Student: The site has a prominent histidine on one strand, with a tyrosine and several basic residues nearby. The target is ribonuclease H from a Deltaproteobacteria bacterium: MKPMDEERGEDVITVYTDGASSGNPGPAGLGVVLLYRAHRKEISRALGVATNNVAELTAVKVALETIRNRKLPVRIHTDSTYVIGVLGGGWKAKENLDLIAEIRSLIADFASVEFVKVPAHAGVTENERADELARLGAAQSAA

The starting design is an 86-residue minibinder: SLEEFKNNPEKMKILEAVYELMAIFANIKDFNPEEDPSTRKMVEELRKRAKKELTEEDVEELYELLKEDYGEDAEALKKLLKSFIQ

The two are predicted to dock like this:
């Protein structure tokens, strides 16, 4: 906030994403926790039948699509080694090529997108919430 | 004016809340204050303070200030503030 605040040290959109699938492929869902300033936005979405990796990728896609101003840095936290590898780490993808290409194109429109690995079951509250939201979406897919 | 807002602690709190809400609105698609308890409280406190402290002229001055930074997105906040002072 330019005229009224002390200079902020970092103006960053912080995101936690997770995907879930029962049976892989099976009833699937995604979860997103998005934090910016004083605000928290949560997304839970049913994906129908999908693999876990498709759910993980789609959660990232949905998170990025939710961000209107692509000039701010974005930090996406995930416990998915797959997401880190194919979107952040330069891995050659053998599956999901169209979806990955779409997400990479989306990332390219942002000034900065950083992927941050969260260890599974490490007690990071926002990551656990994203997991819960993903499982809620998967349950809707099963109904 | 900005100087008038700086010299009035209640109007200064309004300006701070307005800039915080504008930053969130400008960056997050389909922003809904009700989805977060902290943001919901901020909007309710803003509503009460604006009703007590702001005139329609004040709302127009805030709009012109926000328009410089946020362009057309500032229209949403102008409408919100007008609804609070009626």

How do they meet?

Tutor: The binder's Ile24, Phe31 and Thr39 gather around that histidine, target His39. Binder Asn27 and Ile28 lie against target Tyr36, while binder Glu20 and Asp73 pair with target arginines. All structures and outcomes here are computed, and none is confirmed by experiment.

Student: Does the first step, Glu16→Lys, weaken or strengthen association with the target?

Tutor: It strengthens the predicted association. On the binder's second helix, Glu16 only grazes target Met4, whereas lysine rests against it, as binder Tyr19 now does too. Binder Asp36 stops packing against target His39. Lysine's longer hydrocarbon stretch may suit the methionine. This becomes the running best.

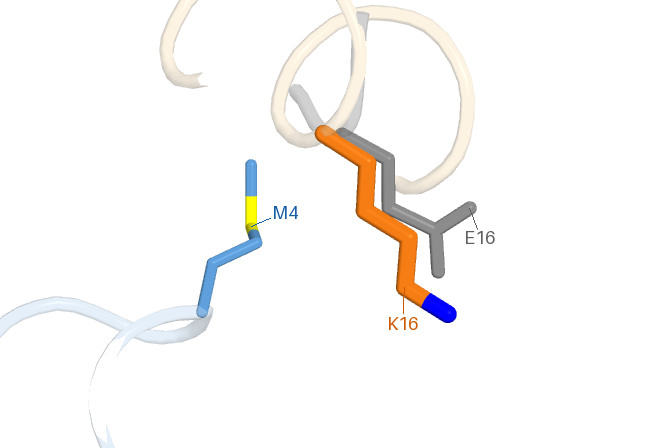
Glu16→Lys beside target Met4, with the old side chain gray, the new one orange and the target blue. Here and below, any dashes link polar atoms that lie close in one sampled model; some don't hold up in repeat predictions, and the text doesn't count them.

Student: Assume Ile28→Gln is introduced. Is binding predicted to drop?

Tutor: Yes, it is predicted to drop sharply. Ile28, in the loop after the second helix, leans on target Lys41; with glutamine, the binder has no reliable placement. A polar amide is probably a poor substitute for nonpolar packing here. Isoleucine stays.

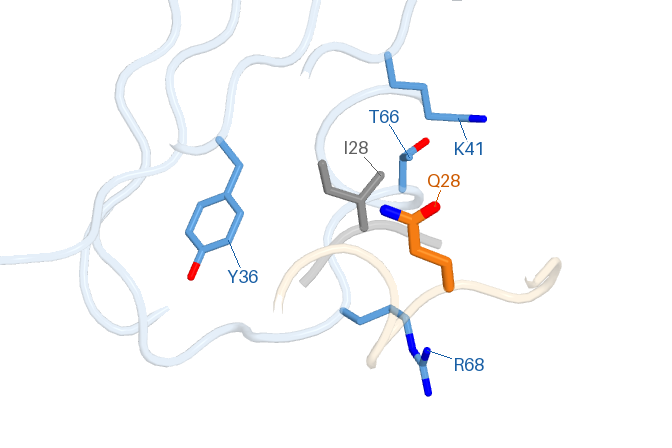
Ile28→Gln laid onto the earlier pose, with target Tyr36, Lys41, Thr66 and Arg68.

Student: How do Met12→Ala and Phe25→Ala together alter recognition of the target?

Tutor: Predicted recognition improves. Both sit on the second helix. Position 12 gives up a faint touch on target Pro3, and position 25 keeps its backbone hydrogen bond to target Arg68, which needs no ring. Binder Glu20 and Ala23 settle against target Arg37, and Glu20 trades its contacts with target His39 for a hydrogen bond to the Ala38 backbone. Binder Tyr19 leaves target Met4. The helix may seat better, though neither edit can be credited alone. Both join Lys16 in the running best.

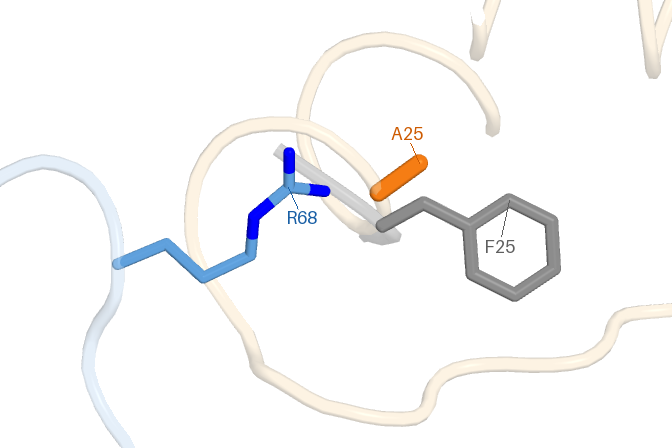
Phe25→Ala beside target Arg68.

Student: What is the expected affinity change for Ala25→Phe with Asn27→Gln?

Tutor: A large predicted decrease, with no trustworthy pose. Asn27, at the end of the second helix, hydrogen-bonds to target Tyr36, nestles against it and Leu72, and pairs backbones with Arg68. Glutamine's extra carbon could misplace the amide, but the returning phenylalanine may contribute. Neither is kept.

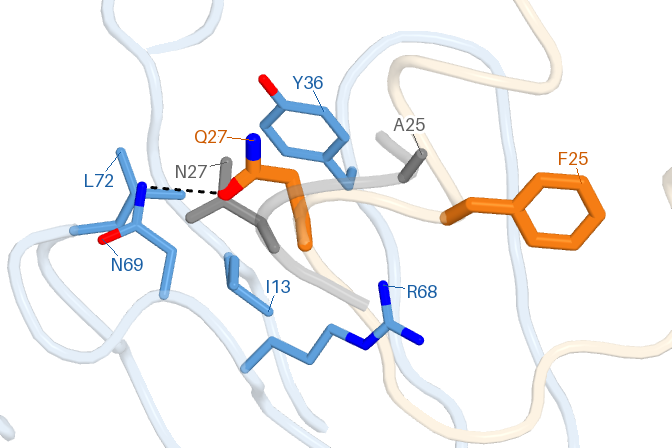
Asn27→Gln and Ala25→Phe with target Ile13, Tyr36, Arg68, Asn69 and Leu72.

Student: Does Ala23→Asp undermine what the running best already does well?

Tutor: Yes, it undermines modelled binding. Ala23, on the second helix, fits against target Tyr36 and Arg37. Aspartate forms salt bridges with target Lys2, Arg8 and Arg37, and new contacts appear elsewhere, yet its packing against Tyr36 is gone. That loss, or the cost of stripping water from a charge, may outweigh the bridges. Alanine stays.

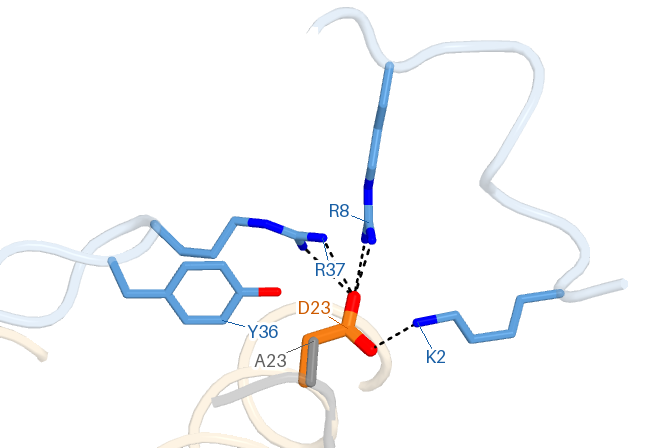
Ala23→Asp with target Lys2, Arg8, Tyr36 and Arg37.

Student: Tell me if Ile28→Leu with Asp69→Glu compromises binding.

Tutor: Yes, predicted binding is compromised. Leucine retains isoleucine's contacts with target Leu34, Tyr36 and His39 and adds Ile67. On the binder's fourth helix, Glu69 makes a salt bridge with target Lys2, where aspartate has no lasting partner. These gains don't explain the decline, and the pair is set aside.

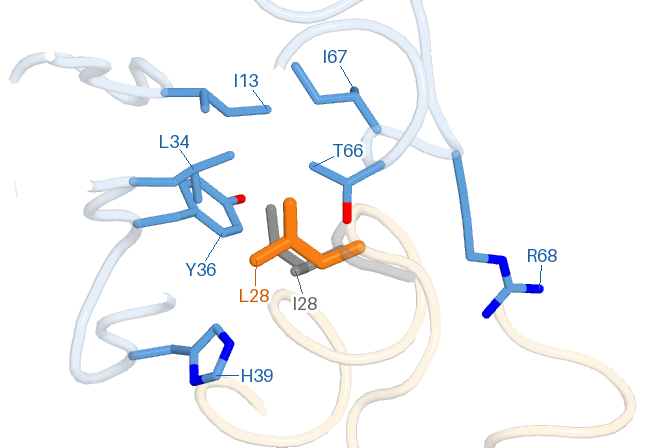
Ile28→Leu among target residues including Leu34, Tyr36, His39 and Ile67.

Student: Does Phe31→Val with Asp73→Asn weaken or strengthen the association?

Tutor: It weakens it in the prediction. Loop position 31 touches target His39 with either side chain, but position 73, on the fifth helix, loses its salt bridge to target Arg68. Removing the charge is a plausible cause, although valine also offers the histidine less surface. The running best stands.

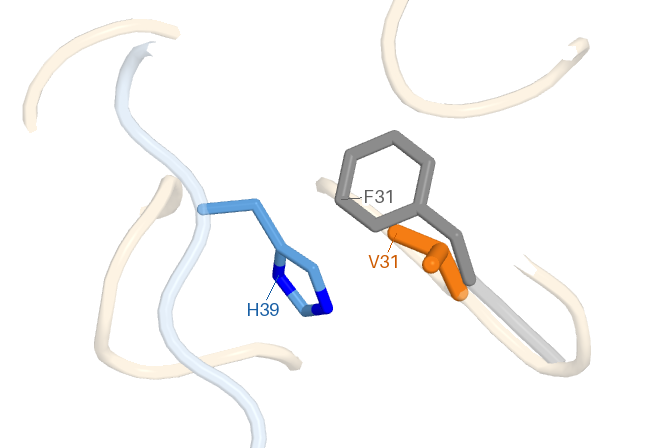
Phe31→Val beside target His39.

Student: Assume the next step brings Ile28→Thr and Ser38→Arg. Is binding predicted to drop?

Tutor: Yes, a steep drop is predicted, and the pose becomes uncertain. Binder Ile28 covers target Leu34, Tyr36 and His39, while Ser38, in the binder's loop, hydrogen-bonds to target His39 and the Arg40 backbone. Threonine brings a hydroxyl to a largely nonpolar patch, and arginine brings bulk and positive charge near Arg40. Either could be responsible, and neither is kept.

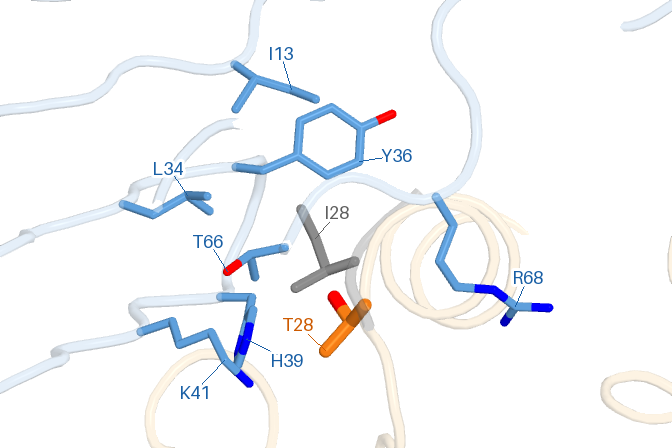
Ile28→Thr laid onto the earlier pose, with target residues including Leu34, Tyr36 and His39.

Student: How does Asp30→Val alter recognition?

Tutor: Predicted recognition worsens greatly, leaving no dependable pose. Binder Asp30 only brushes target Lys41, so direct contacts don't account for this. Aspartate may support a loop shape that branched valine disfavors, or complement the site's positive charge. It stays.

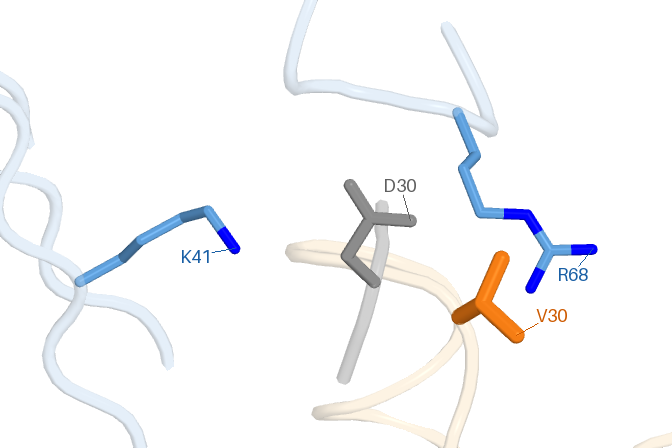
Asp30→Val laid onto the earlier pose, with target Lys41 and Arg68.

Student: What affinity change is expected for Glu20→Phe with Ala23→Arg?

Tutor: A large decrease is expected, and the binder cannot be placed with confidence. Glu20, on the second helix, forms salt bridges with target Arg8 and Arg37, which phenylalanine cannot do. Arginine puts a long, positive side chain where Ala23 fits against target Tyr36 and Arg37. Lost attraction, repulsion and crowding could all contribute. The pair is dropped.

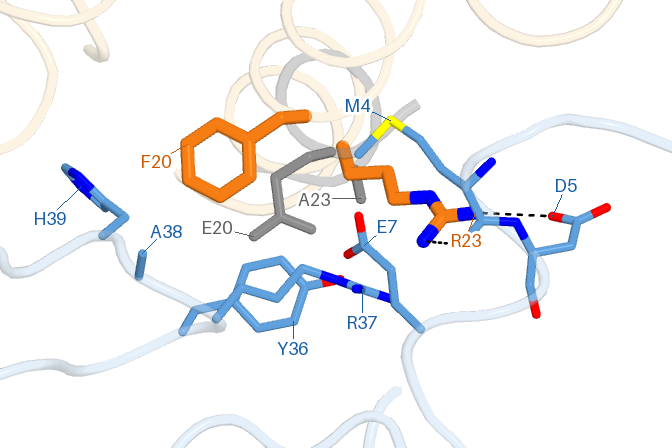
Ala23→Arg and Glu20→Phe near target residues including Tyr36, Arg37, Ala38 and His39.

Student: Do Asn27→Gln and Lys29→Arg undermine what the running best does well?

Tutor: Yes, they severely undermine predicted binding, and no convincing pose emerges. In the binder's loop, Lys29 lies along target Thr66 and Arg68, its backbone hydrogen-bonding to Thr66 and Lys41. Arginine keeps the charge but has a broader tip. Gln27 appearing in another poor variant suggests that asparagine's fit against target Tyr36 matters, without isolating it. Neither edit carries forward.

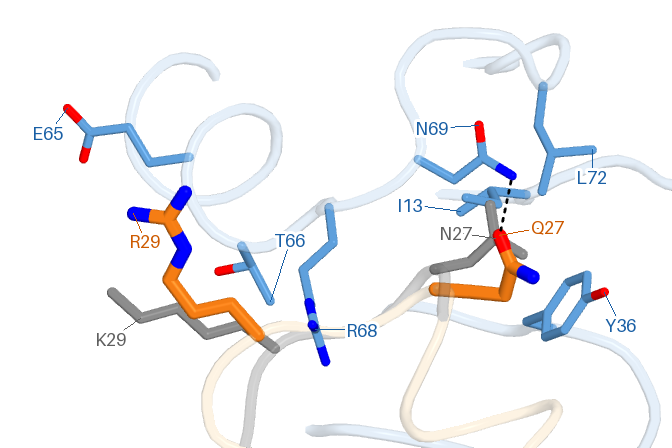
Asn27→Gln and Lys29→Arg with target residues including Tyr36, Thr66, Arg68 and Leu72.

Student: Tell me if Ala25→Leu compromises binding.

Tutor: Yes, computed binding is badly compromised, with no settled pose. Ala25 reaches target Arg68 through a backbone hydrogen bond, which leucine could in principle keep. Size alone is no explanation, since the starting design docks with phenylalanine here. The contacts leave the cause open, and alanine stays.

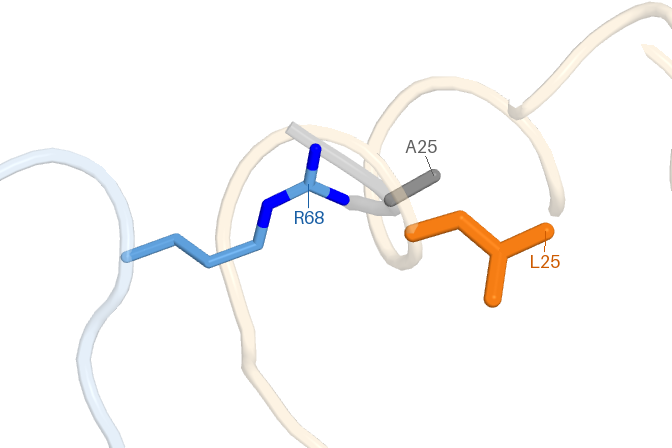
Ala25→Leu beside target Arg68.

Student: Does Asn27→Ile with Lys29→Gln weaken or strengthen the association?

Tutor: It greatly weakens the modelled association, and the new contacts can't be read reliably. Isoleucine cannot reproduce Asn27's side-chain hydrogen bond to target Tyr36, and glutamine offers less hydrocarbon than Lys29 to lay along target Thr66 and Arg68. Either might also disturb the neighboring backbone pairing. Both are discarded.

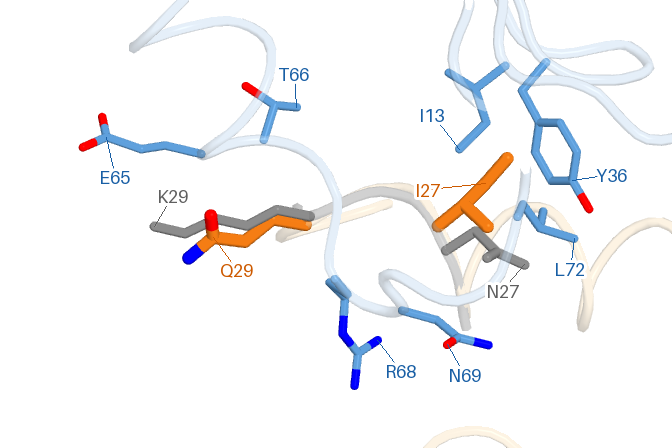
Asn27→Ile and Lys29→Gln laid onto the earlier pose, with target residues including Tyr36, Thr66 and Arg68.

Student: Assume Asp36→Glu and Asp73→Tyr are introduced. Is binding predicted to drop?

Tutor: Yes, it is predicted to drop. Loop position 36 exchanges a hydrogen bond to target His39 for simple packing, and position 73 exchanges its salt bridge to target Arg68 for a hydrogen bond. Despite some new packing elsewhere, binder Lys29 loses its bond to target Lys41, and binder Thr39 leaves target His39. Poorer polar pairing at either edited position may be the cost. The running best is unchanged.

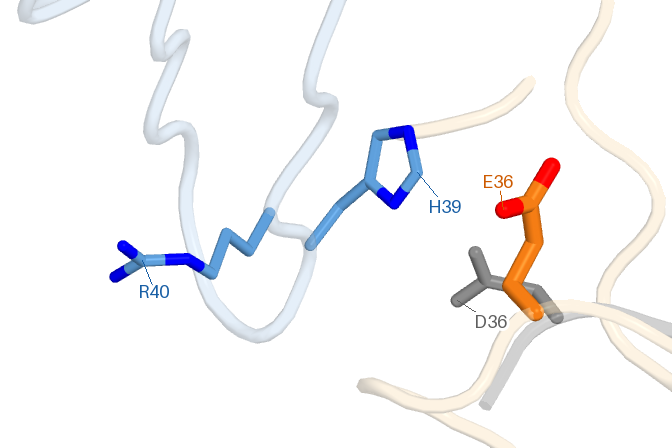
Asp36→Glu beside target His39 and Arg40.

Student: How do Glu20→Met and Ala23→Lys alter recognition?

Tutor: Predicted recognition becomes far worse. Methionine touches target Arg37 and Ala38 but lacks glutamate's salt bridges. Lysine loses alanine's contact with target Tyr36 and sets its positive charge close to Arg37. Binder Thr39 also slips off target Ala38 and His39. As with phenylalanine and arginine here, a charge mismatch seems likely, though the edits aren't separated. Neither is retained.

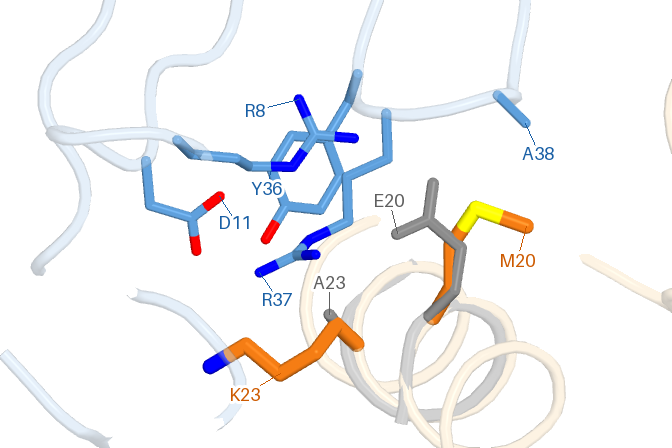
Glu20→Met and Ala23→Lys with target Arg8, Asp11, Tyr36, Arg37 and Ala38.

Student: What is the expected affinity change for Thr39→Gly?

Tutor: A large predicted decrease. In the binder's loop, Thr39 rests against target Ala38 and His39, whereas glycine holds no stable contact. New packing by binder Asn27, Asp36 and Met42 doesn't compensate. Glycine probably both removes useful surface and loosens the loop, and threonine stays.

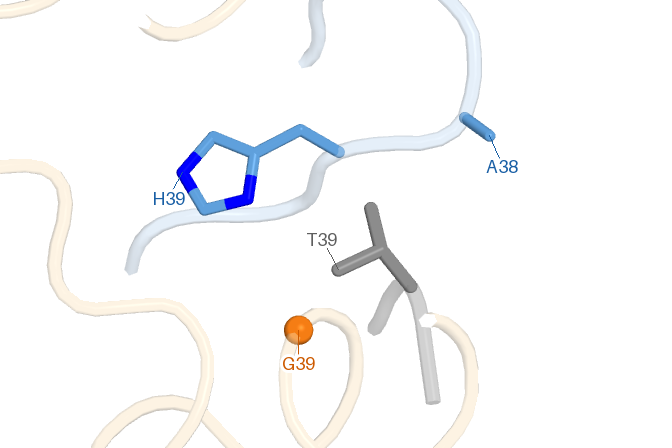
Thr39→Gly beside target Ala38 and His39.

Student: Which design comes out best overall?

Tutor: The one carrying Met12→Ala, Glu16→Lys and Phe25→Ala. It is predicted to bind far better than the start, with a confidently modelled interface: SLEEFKNNPEKAKILKAVYELMAIAANIKDFNPEEDPSTRKMVEELRKRAKKELTEEDVEELYELLKEDYGEDAEALKKLLKSFIQ

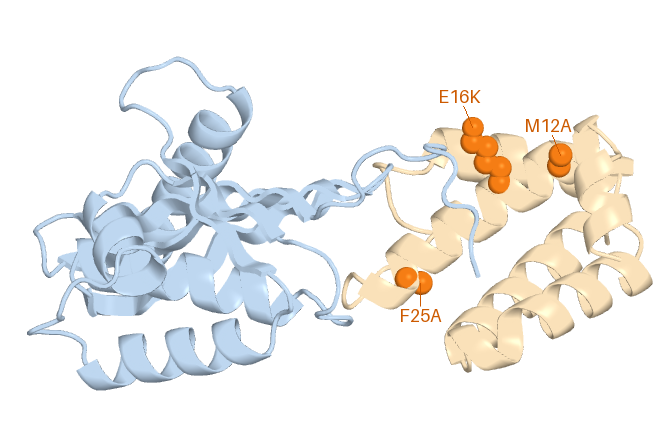
The whole final complex, with the target pale blue, the binder pale orange and the side chains that differ from the start as orange spheres.

Student: So what does this target want from a binder?

Tutor: The predictions favor an interface carried by the second helix and the loop after it. At its center, they prefer nonpolar Ile28 against target Leu34, Tyr36 and His39, the short amide of Asn27 at target Tyr36, and Lys29 along target Thr66 and Arg68, supported by backbone hydrogen bonds. Around target His39, the favored binder supplies packing from Ile24, Phe31 and Thr39, and hydrogen bonds from the short side chains of Asp36 and Ser38.

They also favor acids in particular places: binder Glu20 facing target Arg8 and Arg37, and binder Asp73 facing target Arg68. Elsewhere on the binder, they prefer Lys16 and Asp30, with alanine at 23 and 25.

The clearest things to avoid, from single edits, are glutamine at 28, valine at 30, leucine at 25, glycine at 39 and, less severely, aspartate at 23. Paired edits also caution against replacing Asn27, removing the acids at 20 and 73, or putting a positive charge beside target Arg37. Extra salt bridges alone do not ensure better predicted binding here.